Designing a nanobody against a Microbacterium TfoX domain protein

A phenylalanine in one of the target's loops is the landmark of this site, and the starting nanobody gathers aromatic side chains around it. The target is a TfoX N-terminal domain-containing protein from Microbacterium.

Target sequence: MVDHAARDRAHEAFDPIAQRYLARDGVDIGRMFGSEGLRVRGKVFAFVGFDGGLILKLPEARVDEISAEGWGTRMAMRGRPMREWAVLDVDELAHWDAAVGEAFAFVDELTE

Starting nanobody (VHH) sequence: QLQLVESGGGLVQPGGSLRLSCEASGFDVLIIFEGWYRQAPGKQRELVAYIVSNDATDYADSVKGRFTISRDNAKNTVYLQMNSLRPEDTAIYYCAKAVITPDLPLEDYWGKGTPVTVSS

The two are predicted to dock like this:
């Protein structure tokens, strides 16, 4: 069952962060079946997942570090670990702002 | 490129059952949402059921207890089991997926639809 309360809490935390990024050159919001993703030049770098996790595109080594440090996990799709995607739980809100900045920088550099 | 093929639609009497299937091909993508929408004549397309990456599911109120979404990852297939069908369930049913790729923008993918008619 989808945890709508967790998703609502995640949006409360994420939406102010996203607003600060929308003023940056090339940044907009992309829509995905009732969710919204922060994009830079059309490529998503951060969004709230349907389970209330913050999903971020980060370098593979950084995803490894976050997982080892215990404040995020490597995203898996149908049991297949993703190389450059991490999930941060809403319980890790202290990390969210900085991690979104890292994701922005990573994807911004990839899209130049 | 991701391609979605629906099957299992048809004509059924009220109270009957159908099982819809959505088989996907093409996999160098992050699939974060897999769902079924339906559109009756003259109405807007509406979300019926979905399943997300952690296997959590949700349903429209009108189908709760009658419809079940499930997924077979080995076959890349999503199912919609429709029981206790009513005339109000008559619609074209569409498989839908939201995907993210490493190098491309977010994309919503739709099947061509499979018609379901519930009529005596």
């Amino acid at each position: 069952m989808v945890d709508h309360a967790a998703r609502d809490r995640a949006h409360e935390a994420f939406d102010p962060i996203a607003q600060r990024y929308l003023a940056r050159d090339g940044v907009d919001i992309g829509r995905m079946f009732g969710s919204e993703g922060l994009r830079v030049r059309g490529k998503v770098f951060a969004f709230v997942g349907f389970d209330g996790g913050l999903i971020l595109k980060l370098p593979e080594a950084r995803v490894d570090e976050i997982s080892a440090e215990g404040w995020g996990t490597r995203m898996a799709m149908r049991g297949r670990p993703m190389r450059e995607w991490a999930v941060l739980d809403v319980d890790e809100l202290a990390h969210w702002d900085a991690a979104v900045g890292e994701a922005f920088a990573f994807v911004d550099e990839l899209t130049e | 490129q991701l391609q979605l093929v629906e099957s299992g639609g048809g004509l059924v009497q009220p109270g009957g059952s159908l099982r819809l299937s959505c088989e996907a091909s093409g996999f160098d993508v992050l699939i974060i949402f897999e769902g079924w929408y339906r559109q009756a004549p003259g109405k807007q397309r509406e979300l019926v059921a979905y399943i997300v990456s952690n296997d959590a599911t949700d349903y429209a109120d009108s189908v709760k207890g009658r419809f079940t979404i499930s997924r077979d990852n080995a076959k890349n297939t999503v199912y919609l089991q429709m029981n206790s069908l009513r005339p109000e369930d008559t619609a074209i049913y569409y498989c839908a997926k939201a995907v993210i790729t490493p190098d491309l923008p977010l994309e919503d993918y739709w099947g061509k639809g499979t018609p379901v008619t519930v009529s005596s």

Every structure and every effect on binding here comes from calculation, not experiment. Numbering runs sequentially along each chain and follows no antibody scheme. Substitutions are always in the binder, and each variant is compared with the parent sequence, the best design so far.

Should the binder carry T57->I and P105->R, its predicted affinity will rise sharply. In CDR2, position 57 loses a backbone hydrogen bond to target V2, while in CDR3 the arginine, like the proline, only grazes target G42. Nearby, binder I100 and L104 gain contacts with target V44 and V107, so CDR3 may settle better. Both substitutions enter the parent sequence.

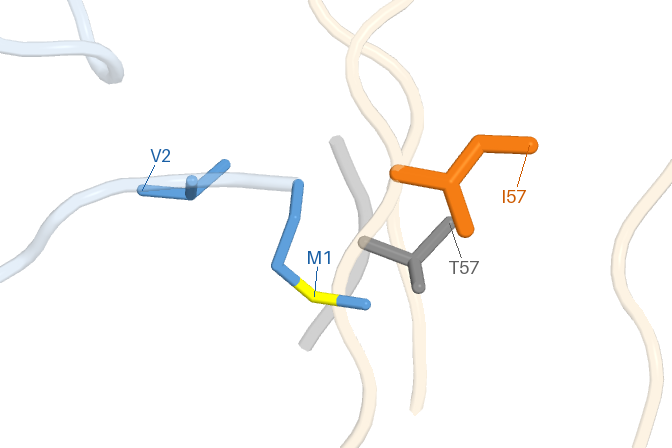
T57->I beside target M1 and V2, with the old side chain gray, the new one orange and target residues blue. The close-ups each come from a single predicted structure, whose polar contacts are dashed; the text follows the consensus of the predictions, so the two can differ.

Adding D55->K and L106->I should make modelled binding weaker. Lysine gives up the aspartate's light touch on target R78 and G79, and may be repelled by the arginine. Isoleucine in CDR3 keeps target G30, M32 and V44 but loses R39. Either could be responsible, and neither is kept.

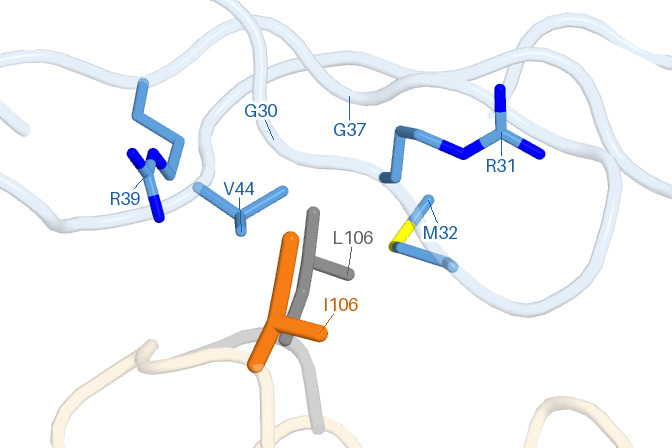
L106->I with target G30, M32, R39 and V44.

In silico, V52->F and N54->Y should lower affinity. In CDR2, phenylalanine keeps target F50 and adds G49, while tyrosine trades a hydrogen bond to target D51 for packing against M77. The extra packing may not repay that polar loss, and the parent sequence stands.

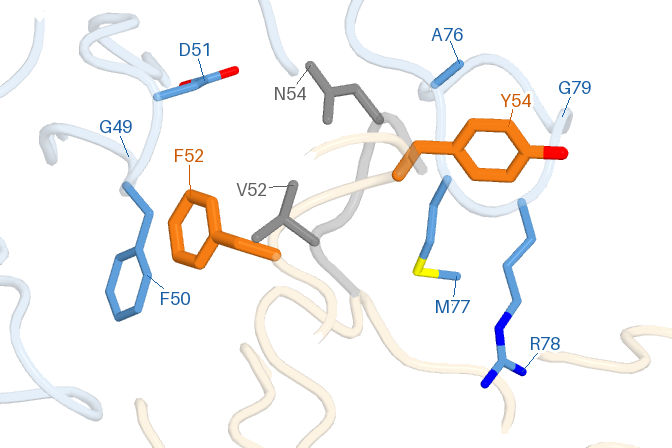
V52->F and N54->Y with target G49, F50, D51 and M77.

Should the binder carry I31->E, its computed affinity will hold steady. This CDR1 position still rests on target M77 and gains a salt bridge to R78. The cost of stripping water from the charges may cancel their attraction. Isoleucine stays.

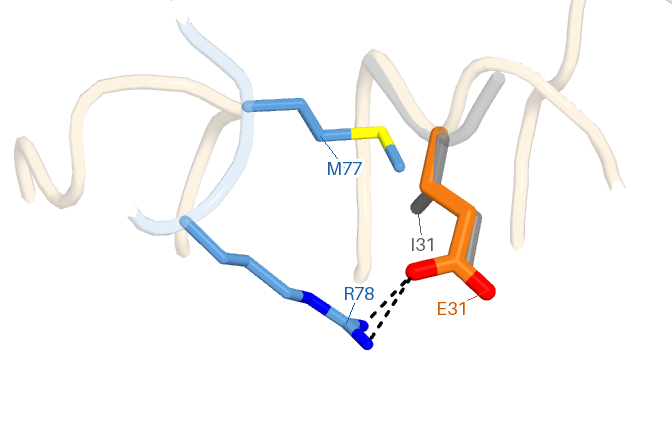
I31->E with target M77 and R78.

Adding I57->T and V99->I should leave predicted binding much the same. Threonine restores the backbone hydrogen bond to target V2, and position 99 in CDR3 loses its faint contact with target M32. The reversion suggests that the earlier gain owes more to position 105 than to 57. The parent sequence is unchanged.

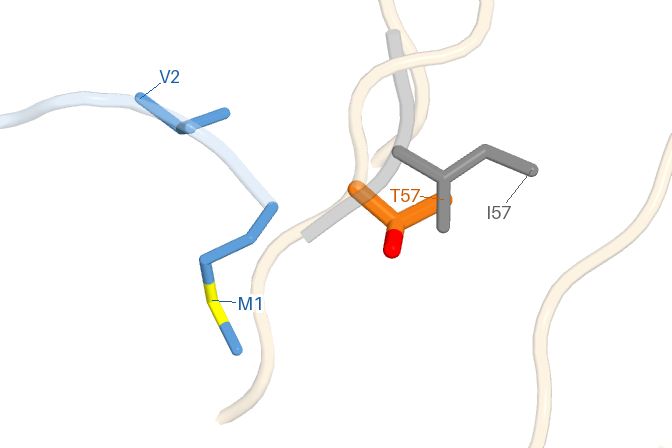
I57->T with target M1 and V2.

In silico, F33->W and Y50->E should not appreciably alter affinity. Tryptophan in CDR1 lies against target F33 and F50, as the smaller ring does. Glutamate in CDR2 exchanges packing against target V2 for a salt bridge to R7. The two may each be neutral or may offset one another, and neither is kept.

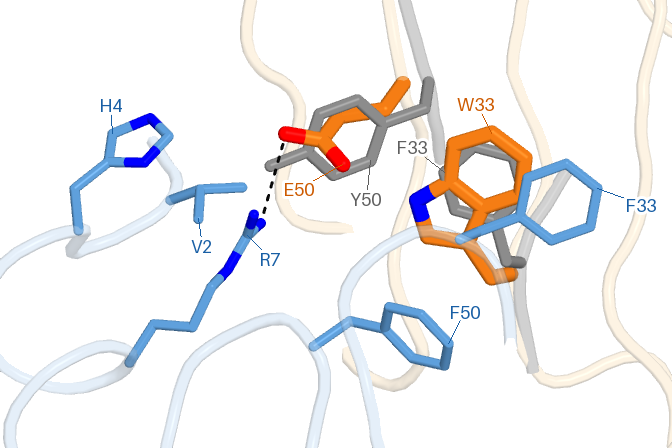
F33->W and Y50->E with target V2, R7, F33 and F50.

Should the binder carry D55->F, its predicted affinity will fall. The ring finds no stable partner, and binder I100 slips off target V44. Both variants that remove this CDR2 aspartate fare worse, which suggests that its negative charge is useful near target R78 even without close contact. Aspartate stays.

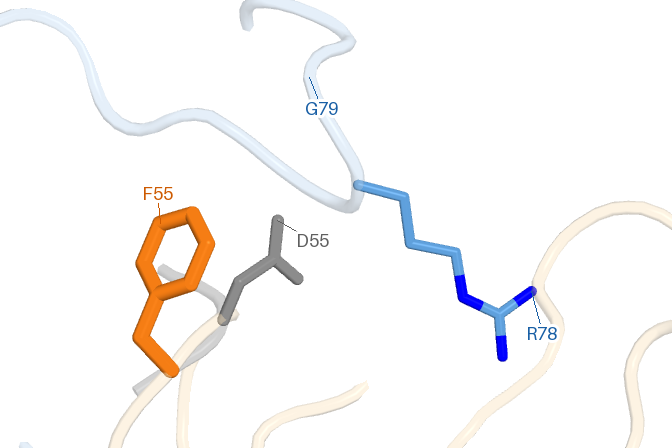
D55->F with target R78 and G79.

Adding R105->L should make little difference to modelled binding. Leucine skims target G42 just as arginine does. Since such unlike side chains serve equally, the earlier gain may come from removing proline and its constraint on the backbone. Arginine remains in the parent sequence.

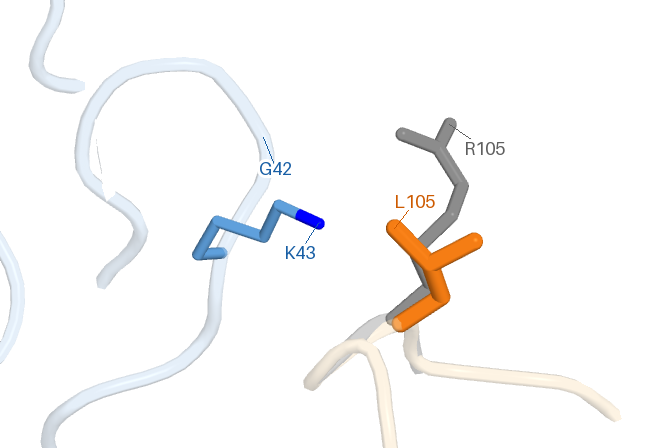
R105->L with target G42 and K43.

In silico, A96->V should raise affinity. At the base of CDR3, both side chains meet target F33, and valine's extra methyl groups plausibly fill the space beside that ring better. Other contacts shift both ways: binder I32 moves from target M32 to F50, and binder I100 leaves target V44 and F47. Valine joins the parent sequence.

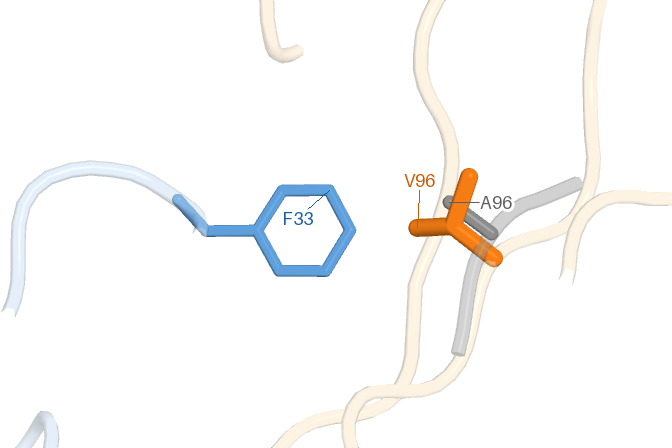
A96->V with target F33.

Should the binder carry L30->T and D103->E, its computed affinity will drop. Leucine in CDR1 nestles among target M75, M77, M82 and W85, whereas threonine reaches only M77 and M82. Position 103 in CDR3 keeps its backbone hydrogen bond to target K43, so poorer filling of the hydrophobic patch is the likelier cause. Both are set aside.

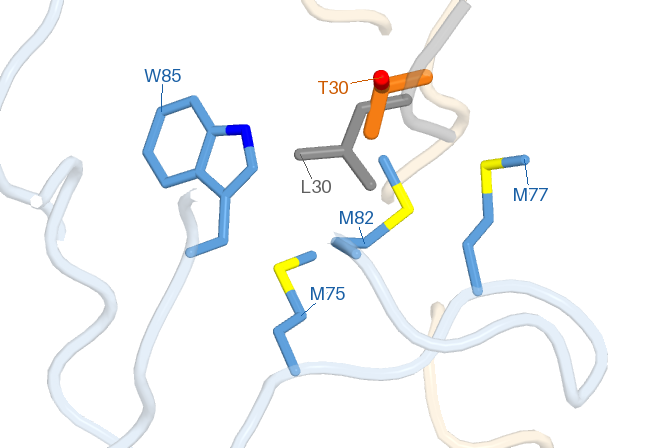
L30->T with target M75, M77, M82 and W85.

Adding F33->I and S53->G should make predicted binding much weaker. Isoleucine still meets target F33 and F50, but binder framework residue W110 loses target F33. Glycine gives up light contacts with target M75, A76 and R78. A disturbed aromatic cluster, a looser CDR2 or both could explain the drop, and neither substitution is kept.

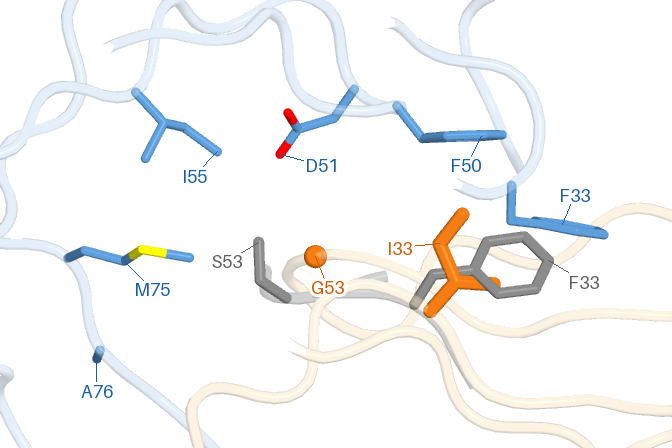
F33->I and S53->G with target F33, F50, M75 and A76.

In silico, Y50->W and A56->V should lower affinity. Tryptophan moves onto target F50, abandoning the tyrosine's contact with V2 and hydrogen bond to R7. Valine adds target M1 to its contact with V2, but binder I57 and D58 lose their holds on V2. CDR2 seems to fit the target's N-terminus less well, and the parent sequence stands.

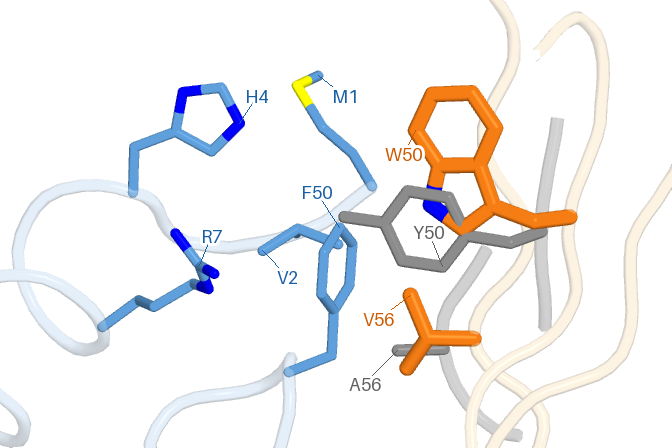
Y50->W and A56->V with target M1, V2, R7 and F50.

Should the binder carry D58->H and A98->L, its expected affinity will stay about level. Histidine in CDR2 preserves the hydrogen bond to target H4, and leucine in CDR3 meets the same target M32, F33 and F50 as alanine. Neither finds a new partner, and neither is carried forward.

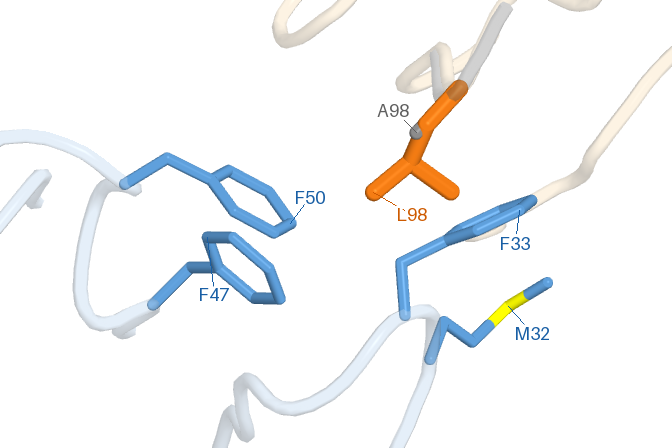
A98->L with target M32, F33, F47 and F50.

Adding V52->T and D103->R should make modelled binding tighter. Threonine leaves target V2 but stays against F50 and D51, where a hydroxyl may suit the partly polar surroundings. Arginine loses the backbone hydrogen bond to target K43, yet binder R105 gains a hydrogen bond to the backbone of target R41, and binder I100 regains target V44. The credit cannot be divided, and both enter the parent sequence.

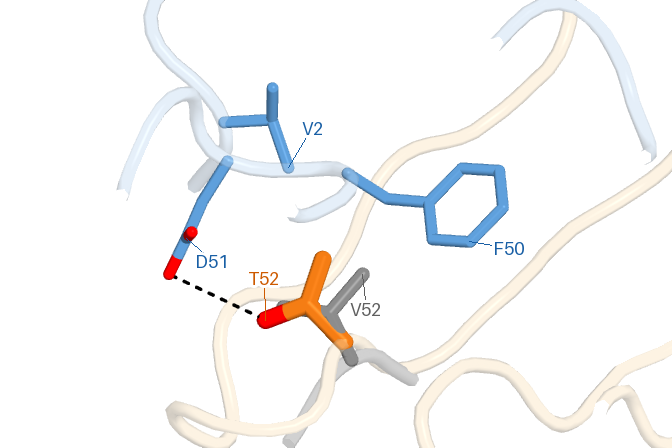
V52->T with target V2, F50 and D51.

In silico, V96->I and L104->F should lower affinity greatly. Isoleucine still touches target F33. Phenylalanine in CDR3 keeps the backbone hydrogen bond to target V44 but exchanges W85 and V107 for L110. Either larger side chain may overfill a snug space, and both are dropped.

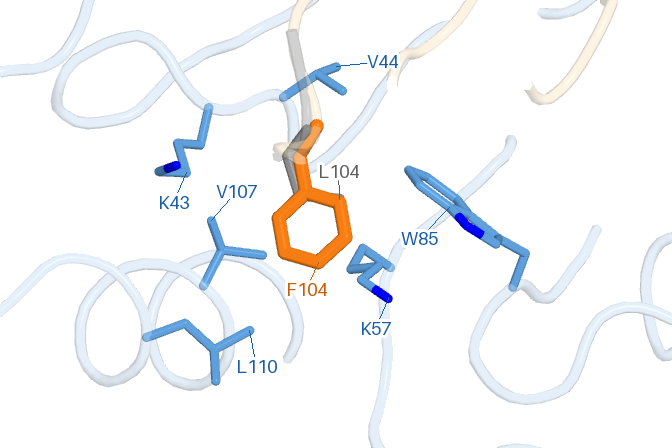
L104->F with target V44, W85, V107 and L110.

Should the binder carry Y50->H and L106->K, its predicted affinity will fall steeply. This variant cannot be placed reliably on the target, so its contacts are unknown. In the parent sequence, Y50 hydrogen bonds to target R7 and L106 lies on target G30, M32 and F47, a nonpolar surface where a charge is probably costly. Neither is kept.

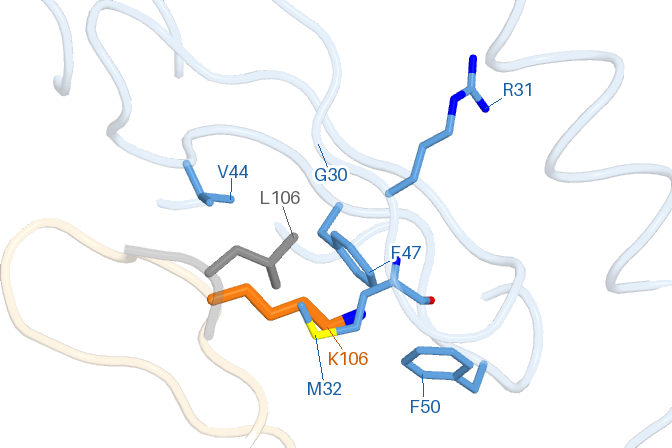
L106->K, with the variant laid onto the earlier design's pose, beside target G30, M32 and F47.

Adding T52->N and L104->G should make computed binding far weaker. Again there is no trustworthy model of the complex. Glycine removes the side chain that sits among target K43, K57, W85 and V107, a likely cause, although asparagine could also disturb the fit at target F50 and D51. The parent sequence stands.

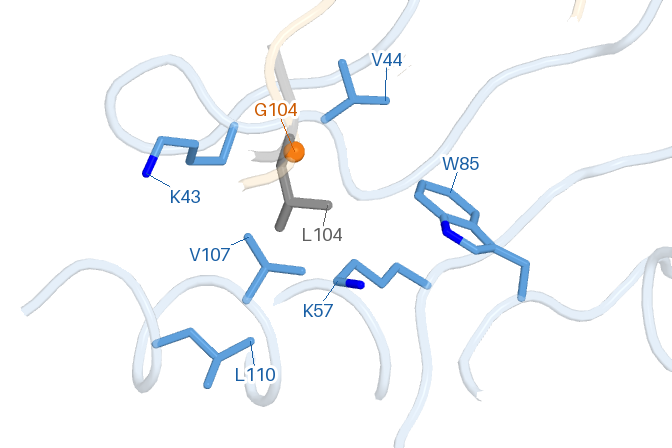
L104->G with target K43, K57, W85 and V107.

In silico, L30->F and F33->M should leave affinity about the same. Phenylalanine covers target M75, M77, M82 and W85 as leucine does, and methionine keeps target F33 and F50. Both CDR1 positions appear to accept another sizeable hydrophobic residue, but the pair is not adopted.

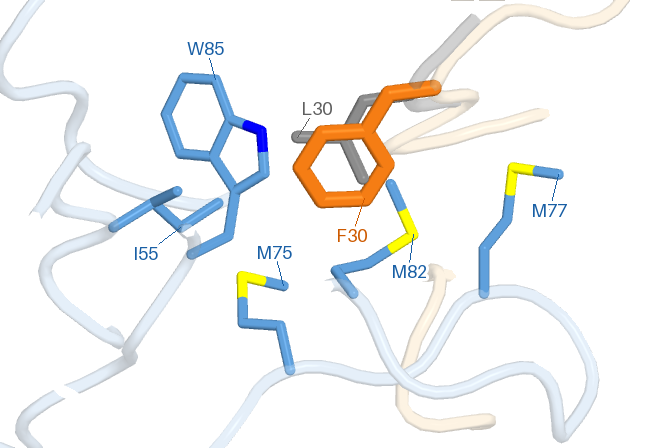
L30->F with target M75, M77, M82 and W85.

The best design overall carries V52->T, T57->I, A96->V, D103->R and P105->R. Its interface is modelled with confidence, and it is predicted to bind far better than the starting nanobody.

Final sequence: QLQLVESGGGLVQPGGSLRLSCEASGFDVLIIFEGWYRQAPGKQRELVAYITSNDAIDYADSVKGRFTISRDNAKNTVYLQMNSLRPEDTAIYYCVKAVITPRLRLEDYWGKGTPVTVSS

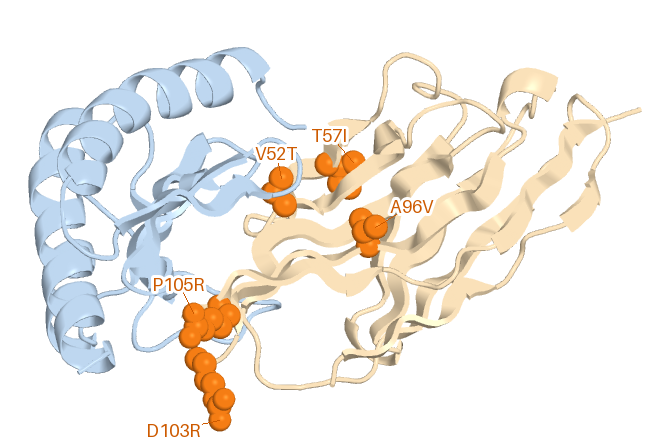
The final complex, with the target pale blue, the binder pale orange and the side chains that differ from the start as orange spheres.

The predictions favor a binder that covers this target's hydrophobic patches with side chains of fitting size. Target F33 is enclosed by binder F33, Y37, V96 and W110, with valine preferred to alanine at 96. At binder position 33, tryptophan and methionine also appear acceptable, while the variant with branched isoleucine fares badly. The methionine patch beside target W85 suits leucine or phenylalanine at binder position 30. In CDR3, leucines are favored at 104 and 106, probably with something other than proline between them.

Around that core, the predictions favor binder Y50 near target R7, binder D55 near target R78, and binder T52 together with R103. New salt bridges bring no evident gain. Replacing binder D55 is best avoided. So, on the less certain evidence of paired substitutions, are a small polar residue at binder position 30, bulky rings at 52 and 54, glycine at 53, glycine or phenylalanine at 104, and a positive charge at 106.